# A nanobody against the sheet face of a Greek key domain

An exposed beta sheet poses a chemical problem: a binder must fit over its nonpolar side chains while satisfying the polar groups that lose contact with water. On this target, a beta/gamma crystallin 'Greek key' domain-containing protein from Bacillales, the site mixes aromatic and aliphatic side chains with charged residues and accessible backbone.

Target sequence: MIYNHLGYDLDVRASVNTFYEHINGDGHKYTLLSGESQEYVGDWWNDRISSVRVGPKTLVILFEHRGFKGRIKYLENLGDTPQLFNIHQGWSNDKISSIVTYRLC

Starting nanobody: DVQLVESGGGLVQAGGSLRLSCAASGFTFMVLVDYWGRQAPGKGREWVSGINLKGGHTAYAKSVKGRFTISRDNAKNTLYLQMNNLKPEDTALYYCARIYGRGGLEAYWGQGTQVTVSS

Predicted complex (target, then binder):
Amino acid sequence: MIYNHLGYDLDVRASVNTFYEHINGDGHKYTLLSGESQEYVGDWWNDRISSVRVGPKTLVILFEHRGFKGRIKYLENLGDTPQLFNIHQGWSNDKISSIVTYRLC
Amino acid sequence: DVQLVESGGGLVQAGGSLRLSCAASGFTFMVLVDYWGRQAPGKGREWVSGINLKGGHTAYAKSVKGRFTISRDNAKNTLYLQMNNLKPEDTALYYCARIYGRGGLEAYWGQGTQVTVSS
């Protein structure tokens, strides 16, 4: 273990989750670290998220409405490398407005 | 067999408090996240609060933040929701859900416990 001034193990890597405008990780993008959440993704990103690269050991919960309301989709990555999910399938006209992410480790 | 059993609901006046419990049993796969949801009469379901397995990360809907506290006791395999400063709009069937296993797209849901807040 490596010392730091905050008492955390410096070898622990933050898992990064990337949200994309288009399927297959294409288009504009932004990130959340696992454990972060958004009560609203913002006016530009509302109705635009089409794929998500979920970081290692992370659960992402996608909500239809602001404030964690409406229909829910779960994206789960128990693995050690990022995993891409296309979210345009299974939800006709679905709109993602809020997001919760959980660290699973 | 897997089971989630909620308890602690009831009738309470506005401004009051309740503590809900969710006892889990029969789960043999890794638990990912537990959460509380609620459904008011004639309304859709609303996610209220969630907690990861280790208890280090909690999240709350804006409507309950500062009033509700989620916690868990892993030794008792029990999830809790402390509800303070209750309002009539908190009236709902409260249920717990557990997301568990690999590649899980579904949660197991409890039957729920009714919370009724009178003005």

All structures and binding outcomes here are predictions, with no affinity measurements behind them. Numbering runs sequentially along each chain and follows no antibody scheme. Each mutant is built from and compared with the current lead, the best design so far.

## CDR2, CDR3 and the target's tyrosines

With H57K/I99F, predicted affinity falls. In the starting nanobody, H57 of CDR2 hydrogen-bonds to the backbone of target G35 and rests against target Y102, while I99 of CDR3 covers target L59 and Y74. The mutant cannot be placed reliably, so neither substitution can be singled out.

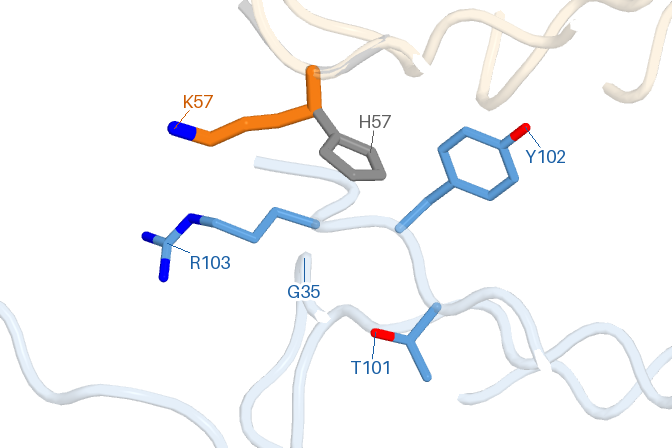
H57K laid onto the earlier pose near target G35, Y102 and R103, with the old side chain gray, the new one orange and target residues blue. Here and below, any dashes link polar atoms that lie close in one sampled model; the text follows the consensus of the predictions, so the two can differ.

A59I/G101R outperforms the start in silico and becomes the current lead. Both original residues only graze the target. Now I59 of CDR2 lies against target Y102, and R101 of CDR3 forms a salt bridge with target E76 and touches target L78. Added nonpolar contact and charge pairing could each contribute.

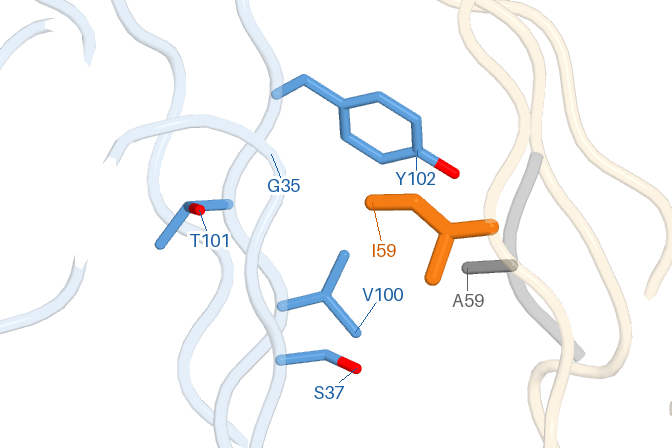
A59I beside target V100, T101 and Y102.

G50F sends computed binding sharply down. In the lead, G50 of CDR2 hydrogen-bonds through its backbone to target Y102, whereas the mutant has no dependable pose. Such a close backbone approach probably leaves no room for a ring.

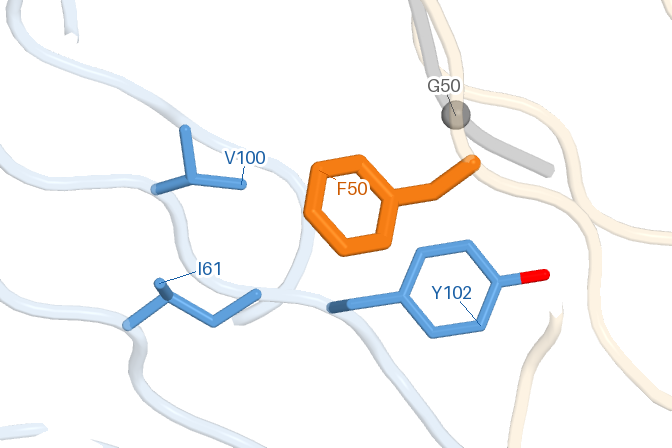
G50F near target I61, V100 and Y102.

## CDR1 and CDR3 around target L59 and E76

The predicted effect of V33F is strongly negative. Either side chain at this CDR1 position contacts target L59 and Y102, but binder N52 and H57 lose their hydrogen bonds to the backbone of target R103 and G35, respectively. The larger residue may push neighboring CDR2 out of place.

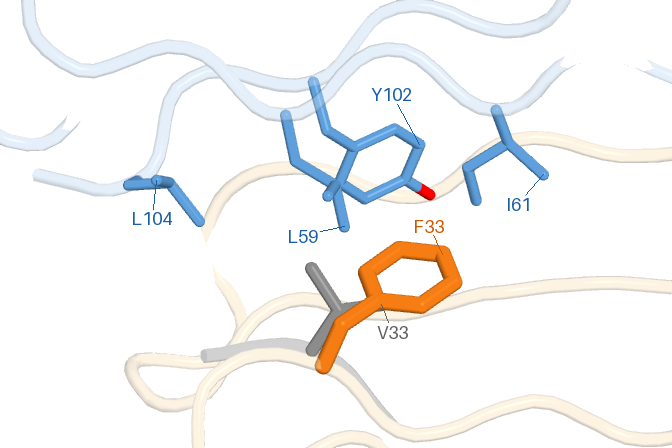
V33F among target L59, I61, Y102 and L104.

L32Y leaves predicted affinity about level and is not kept. In CDR1, L32 lies against target E76 and L104. Tyrosine retains both, hydrogen-bonds to that glutamate and reaches target L78. Losses elsewhere, including the bond from binder N52 to target R103, may offset these gains.

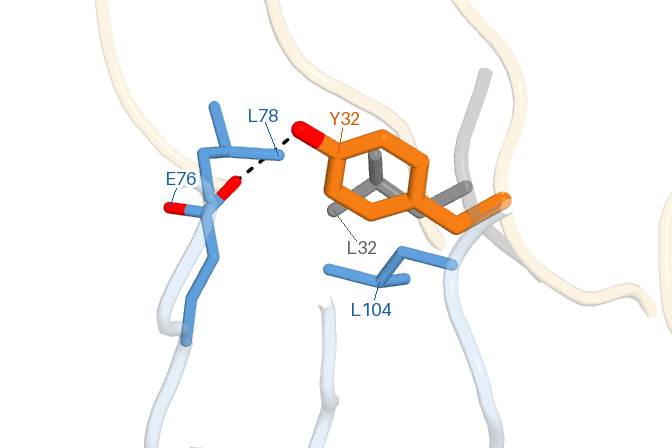
L32Y with target E76, L78 and L104.

With I99V, predicted affinity rises, and this mutant becomes the current lead. One carbon shorter, the CDR3 side chain stays on target Y74 but gives up target L59 in this model. A smaller residue may seat more easily, although the contacts alone do not explain the gain.

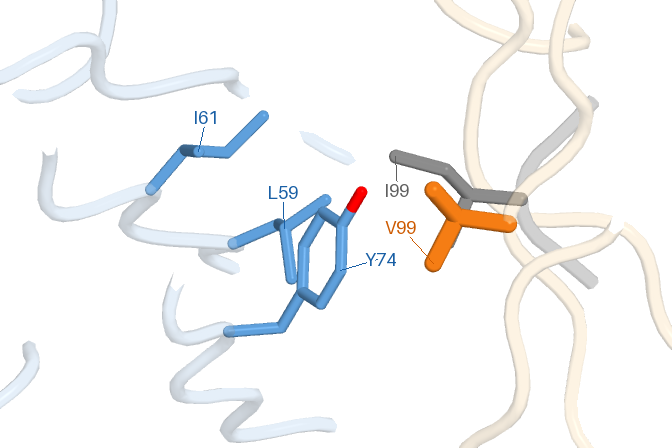
I99V near target L59, I61 and Y74.

V33I/L105N underperforms in silico. Binder I33 keeps valine's contacts with target L59 and Y102. In CDR3, L105 touches target Y74 and E76, while asparagine retains only the glutamate. Lost nonpolar cover over the tyrosine is a plausible cost, but extra bulk at binder position 33 could also matter.

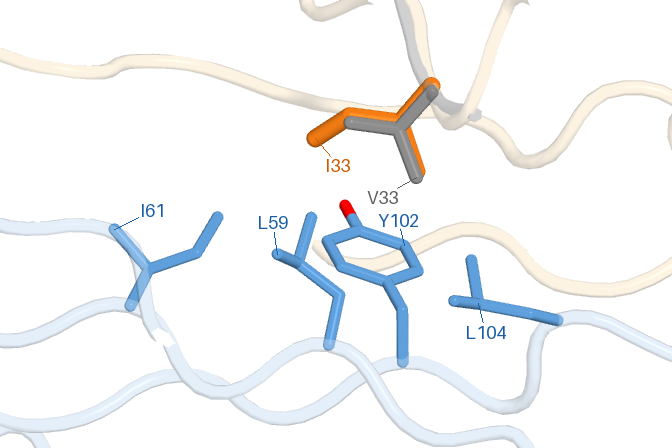
V33I beside target L59, I61, Y102 and L104.

## Around target R103, Y74 and Y102

N52V is predicted to be very harmful. In CDR2, N52 hydrogen-bonds to the backbone of target R103, which a valine side chain cannot do. Valine instead touches target Y102 and L104, apparently a poor exchange for a well-aimed polar interaction.

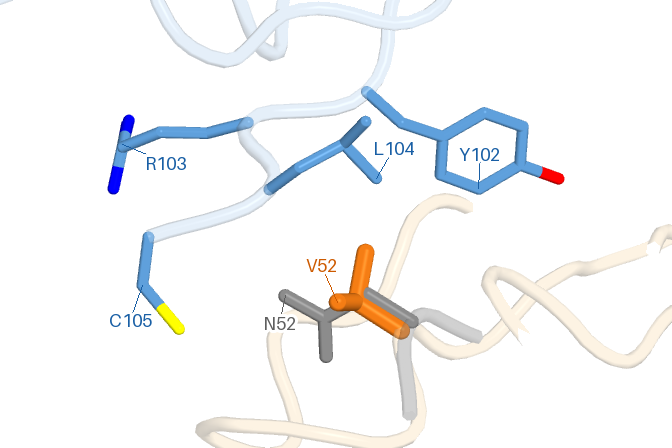
N52V alongside target Y102, R103, L104 and C105.

Predicted affinity falls steeply with Y35R. Binder Y35, in CDR1, hydrogen-bonds to target Y74, and no reliable pose emerges with arginine. A positive charge may be hard to accommodate in these largely nonpolar surroundings.

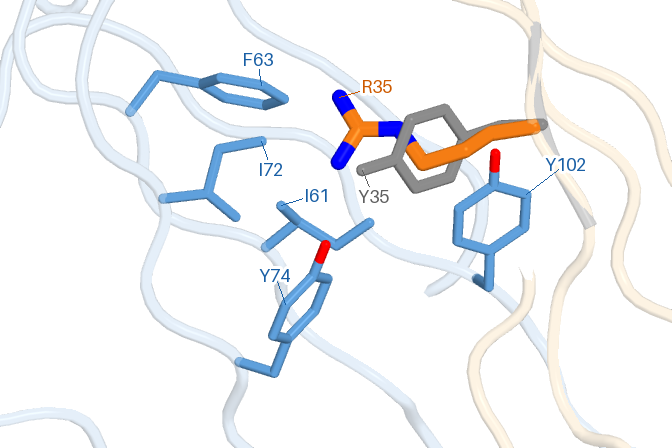
Y35R laid onto the earlier pose among target I61, F63, I72, Y74 and Y102.

G50W underperforms the current lead in silico by a wide margin. Binder G50 only brushes target Y102 in this lead, yet tryptophan leaves the complex without a convincing arrangement. As with phenylalanine, crowding is the likely cause.

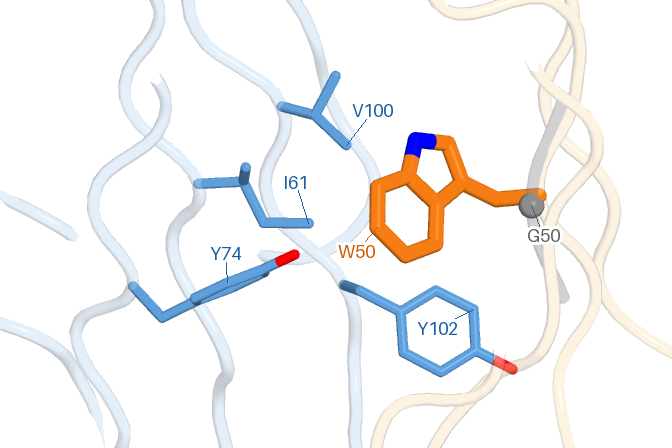
G50W near target I61, Y74, V100 and Y102.

L32F/Y35M is predicted to be harmless but no real improvement, so the lead stands. Binder F32 adds target L78 to leucine's contacts, while M35 loses the hydrogen bond to target Y74 and only skims the surface. One change may compensate for the other, or methionine may simply be tolerated.

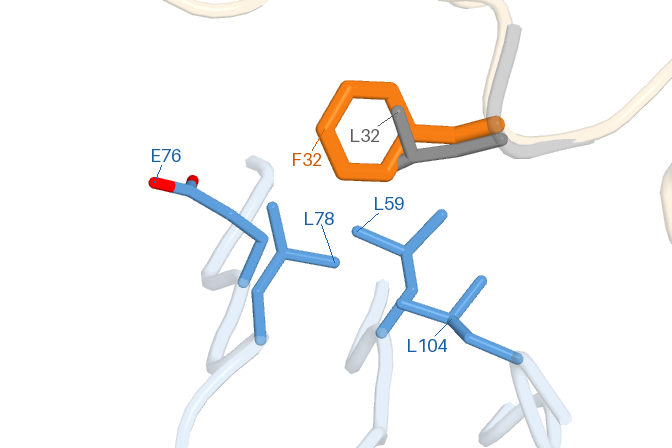
L32F with target L59, E76, L78 and L104.

For Y35I, computed binding goes down markedly. Isoleucine also forfeits the hydrogen bond and scarcely reaches target Y74. Since the methionine-containing mutant holds level without that bond, shape may matter too: isoleucine branches next to the backbone and is less adaptable.

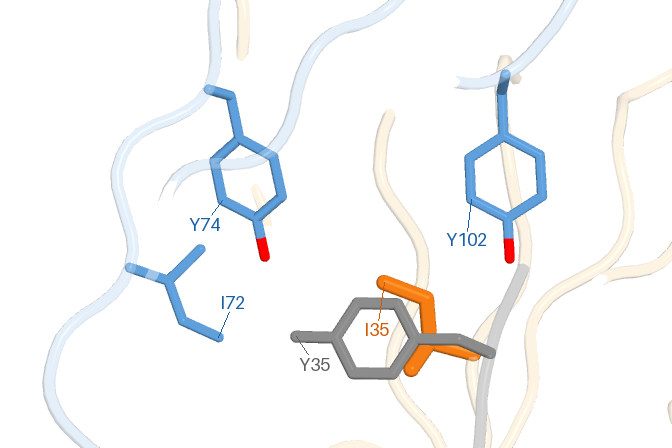
Y35I beside target I72, Y74 and Y102.

I51V/I59W has a strongly negative predicted effect. In the lead's CDR2, I51 is at the fringe of target Y102 and I59 sits against it. The mutant's pose is uncertain. Tryptophan may be too large, though an effect of V51 on the nanobody's own packing cannot be excluded.

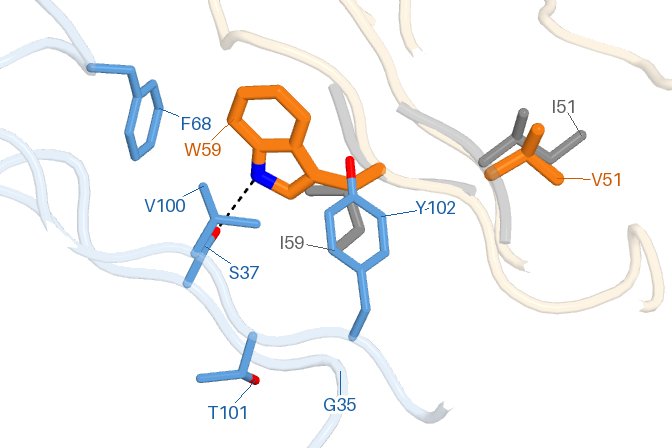
I51V/I59W near target G35, S37, F68, V100 and Y102.

With V99L, predicted affinity falls. Leucine still meets target Y74, but binder A107 loses contact with that ring and binder L105 with target E76. The longer, differently branched side chain seems to disturb its CDR3 neighbors.

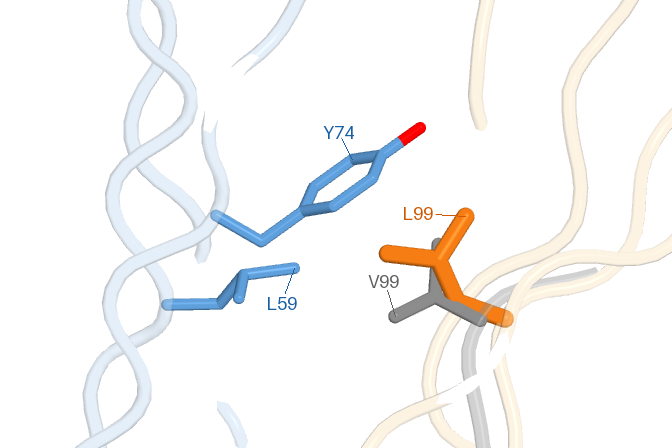
V99L with target L59 and Y74.

## The rim and the adjoining sheet

G56T is predicted to be helpful and is carried into the current lead. In CDR2, glycine grazes target R103, while threonine grazes target C105. Binder K62 regains its packing against target E39, and binder H57 leaves target Y102. These small shifts offer no clear explanation.

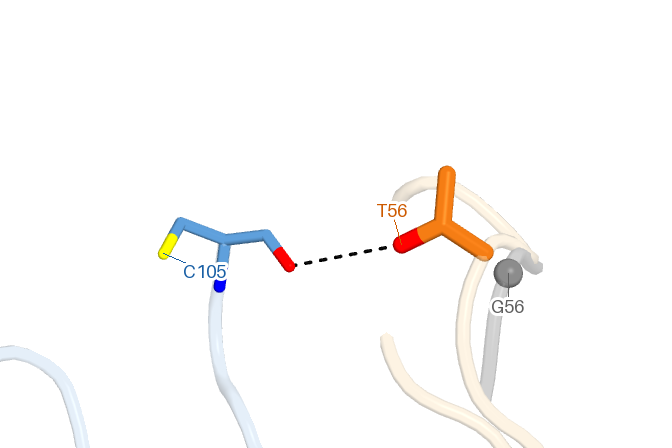
G56T near target C105.

Computed binding goes far down with Y35V/G50I. Binder V35 has no stable target contact, so the hydrogen bond to target Y74 is gone. Binder I50 presses against target Y102, which loses its hydrogen bond with W47 of the nanobody framework. Given the single mutants at these positions, either substitution could be responsible.

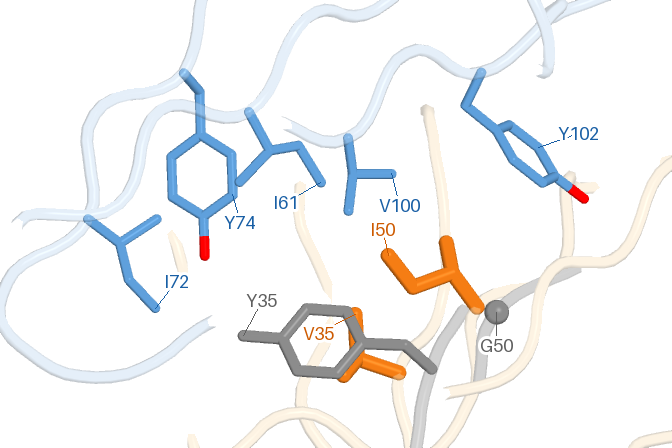
Y35V/G50I among target I61, I72, Y74, V100 and Y102.

The predicted effect of T56V/A107V is negative. Binder V56 loses threonine's faint contact with target C105, while V107 of CDR3 touches target Y74 as alanine does. The hydrogen bond between binder W47 and target Y102 again disappears, which may contribute but cannot be assigned to either substitution.

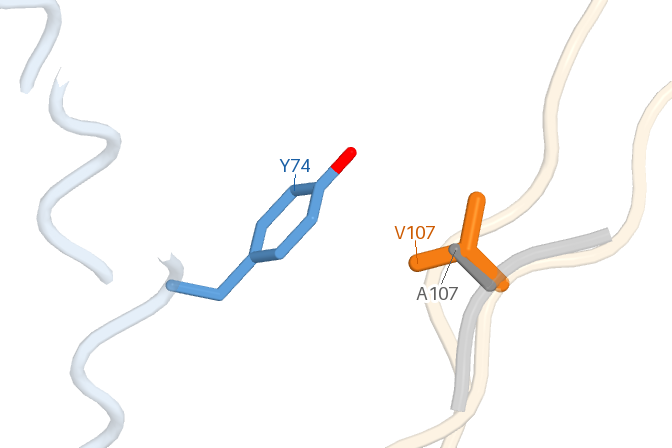
A107V beside target Y74.

M30I leaves computed binding essentially unchanged and is not retained. In CDR1, M30 hardly reaches target L78, and isoleucine makes no lasting contact, which suggests a peripheral position.

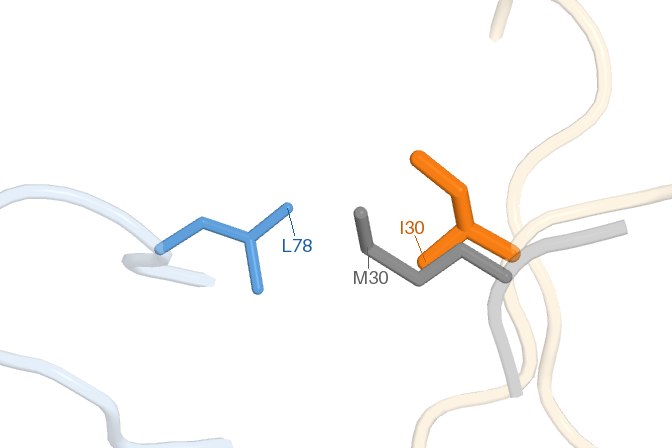
M30I near target L78.

The predicted effect of I59Y is neutral, so the lead keeps isoleucine. Tyrosine preserves the contact with target Y102, adds target G35 and hydrogen-bonds to the backbone of target R103. The cost of stripping water from its hydroxyl may cancel the benefit.

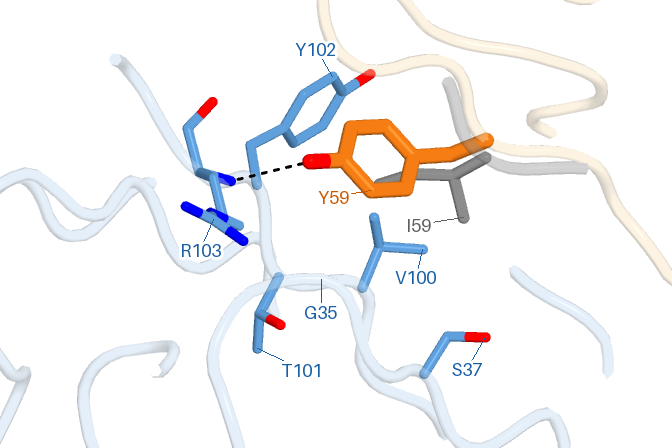
I59Y with target G35, S37, Y102 and R103.

## What the target wants from a binder

The best design overall carries G56T/A59I/I99V/G101R. It far outperforms the start in silico, and its interface is modelled with confidence.

Final nanobody: DVQLVESGGGLVQAGGSLRLSCAASGFTFMVLVDYWGRQAPGKGREWVSGINLKGTHTIYAKSVKGRFTISRDNAKNTLYLQMNNLKPEDTALYYCARVYRRGGLEAYWGQGTQVTVSS

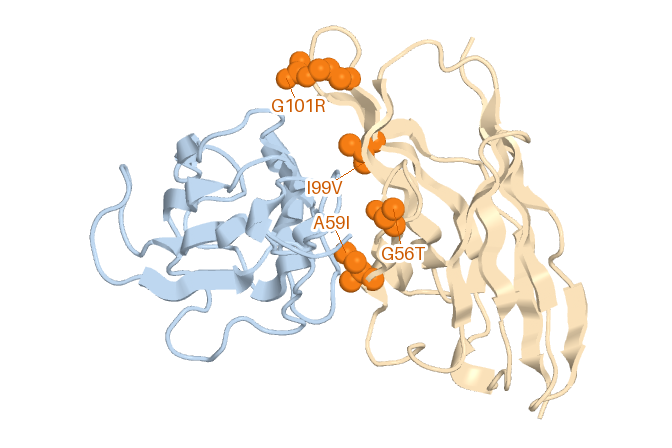
The whole final complex, with the target pale blue, the binder pale orange and the side chains that differ from the start as orange spheres.

The predictions favor compact nonpolar side chains over the sheet: binder V33 against target L59 and Y102, and binder V99 against target Y74, joined there by binder L105 and A107. Framework residue W47 of the binder, never varied here, covers target F63, F68 and V100. The preferred polar anchors are binder Y35, bonded to target Y74, and binder N52, bonded to the backbone of target R103. Binder I59 on target Y102 and binder R101 opposite target E76 are favored as a pair, and threonine is favored at binder position 56 for unclear reasons.

On the binder, the models tolerate aromatics at position 32, isoleucine at 30 and tyrosine at 59, without rewarding them. They argue against replacing G50 with bulky residues, enlarging V33 or V99, trading the N52 amide for valine, or putting arginine or a beta-branched residue at 35. On this surface, predicted affinity seems to depend more on fit and well-placed polar groups than on simply adding contacts.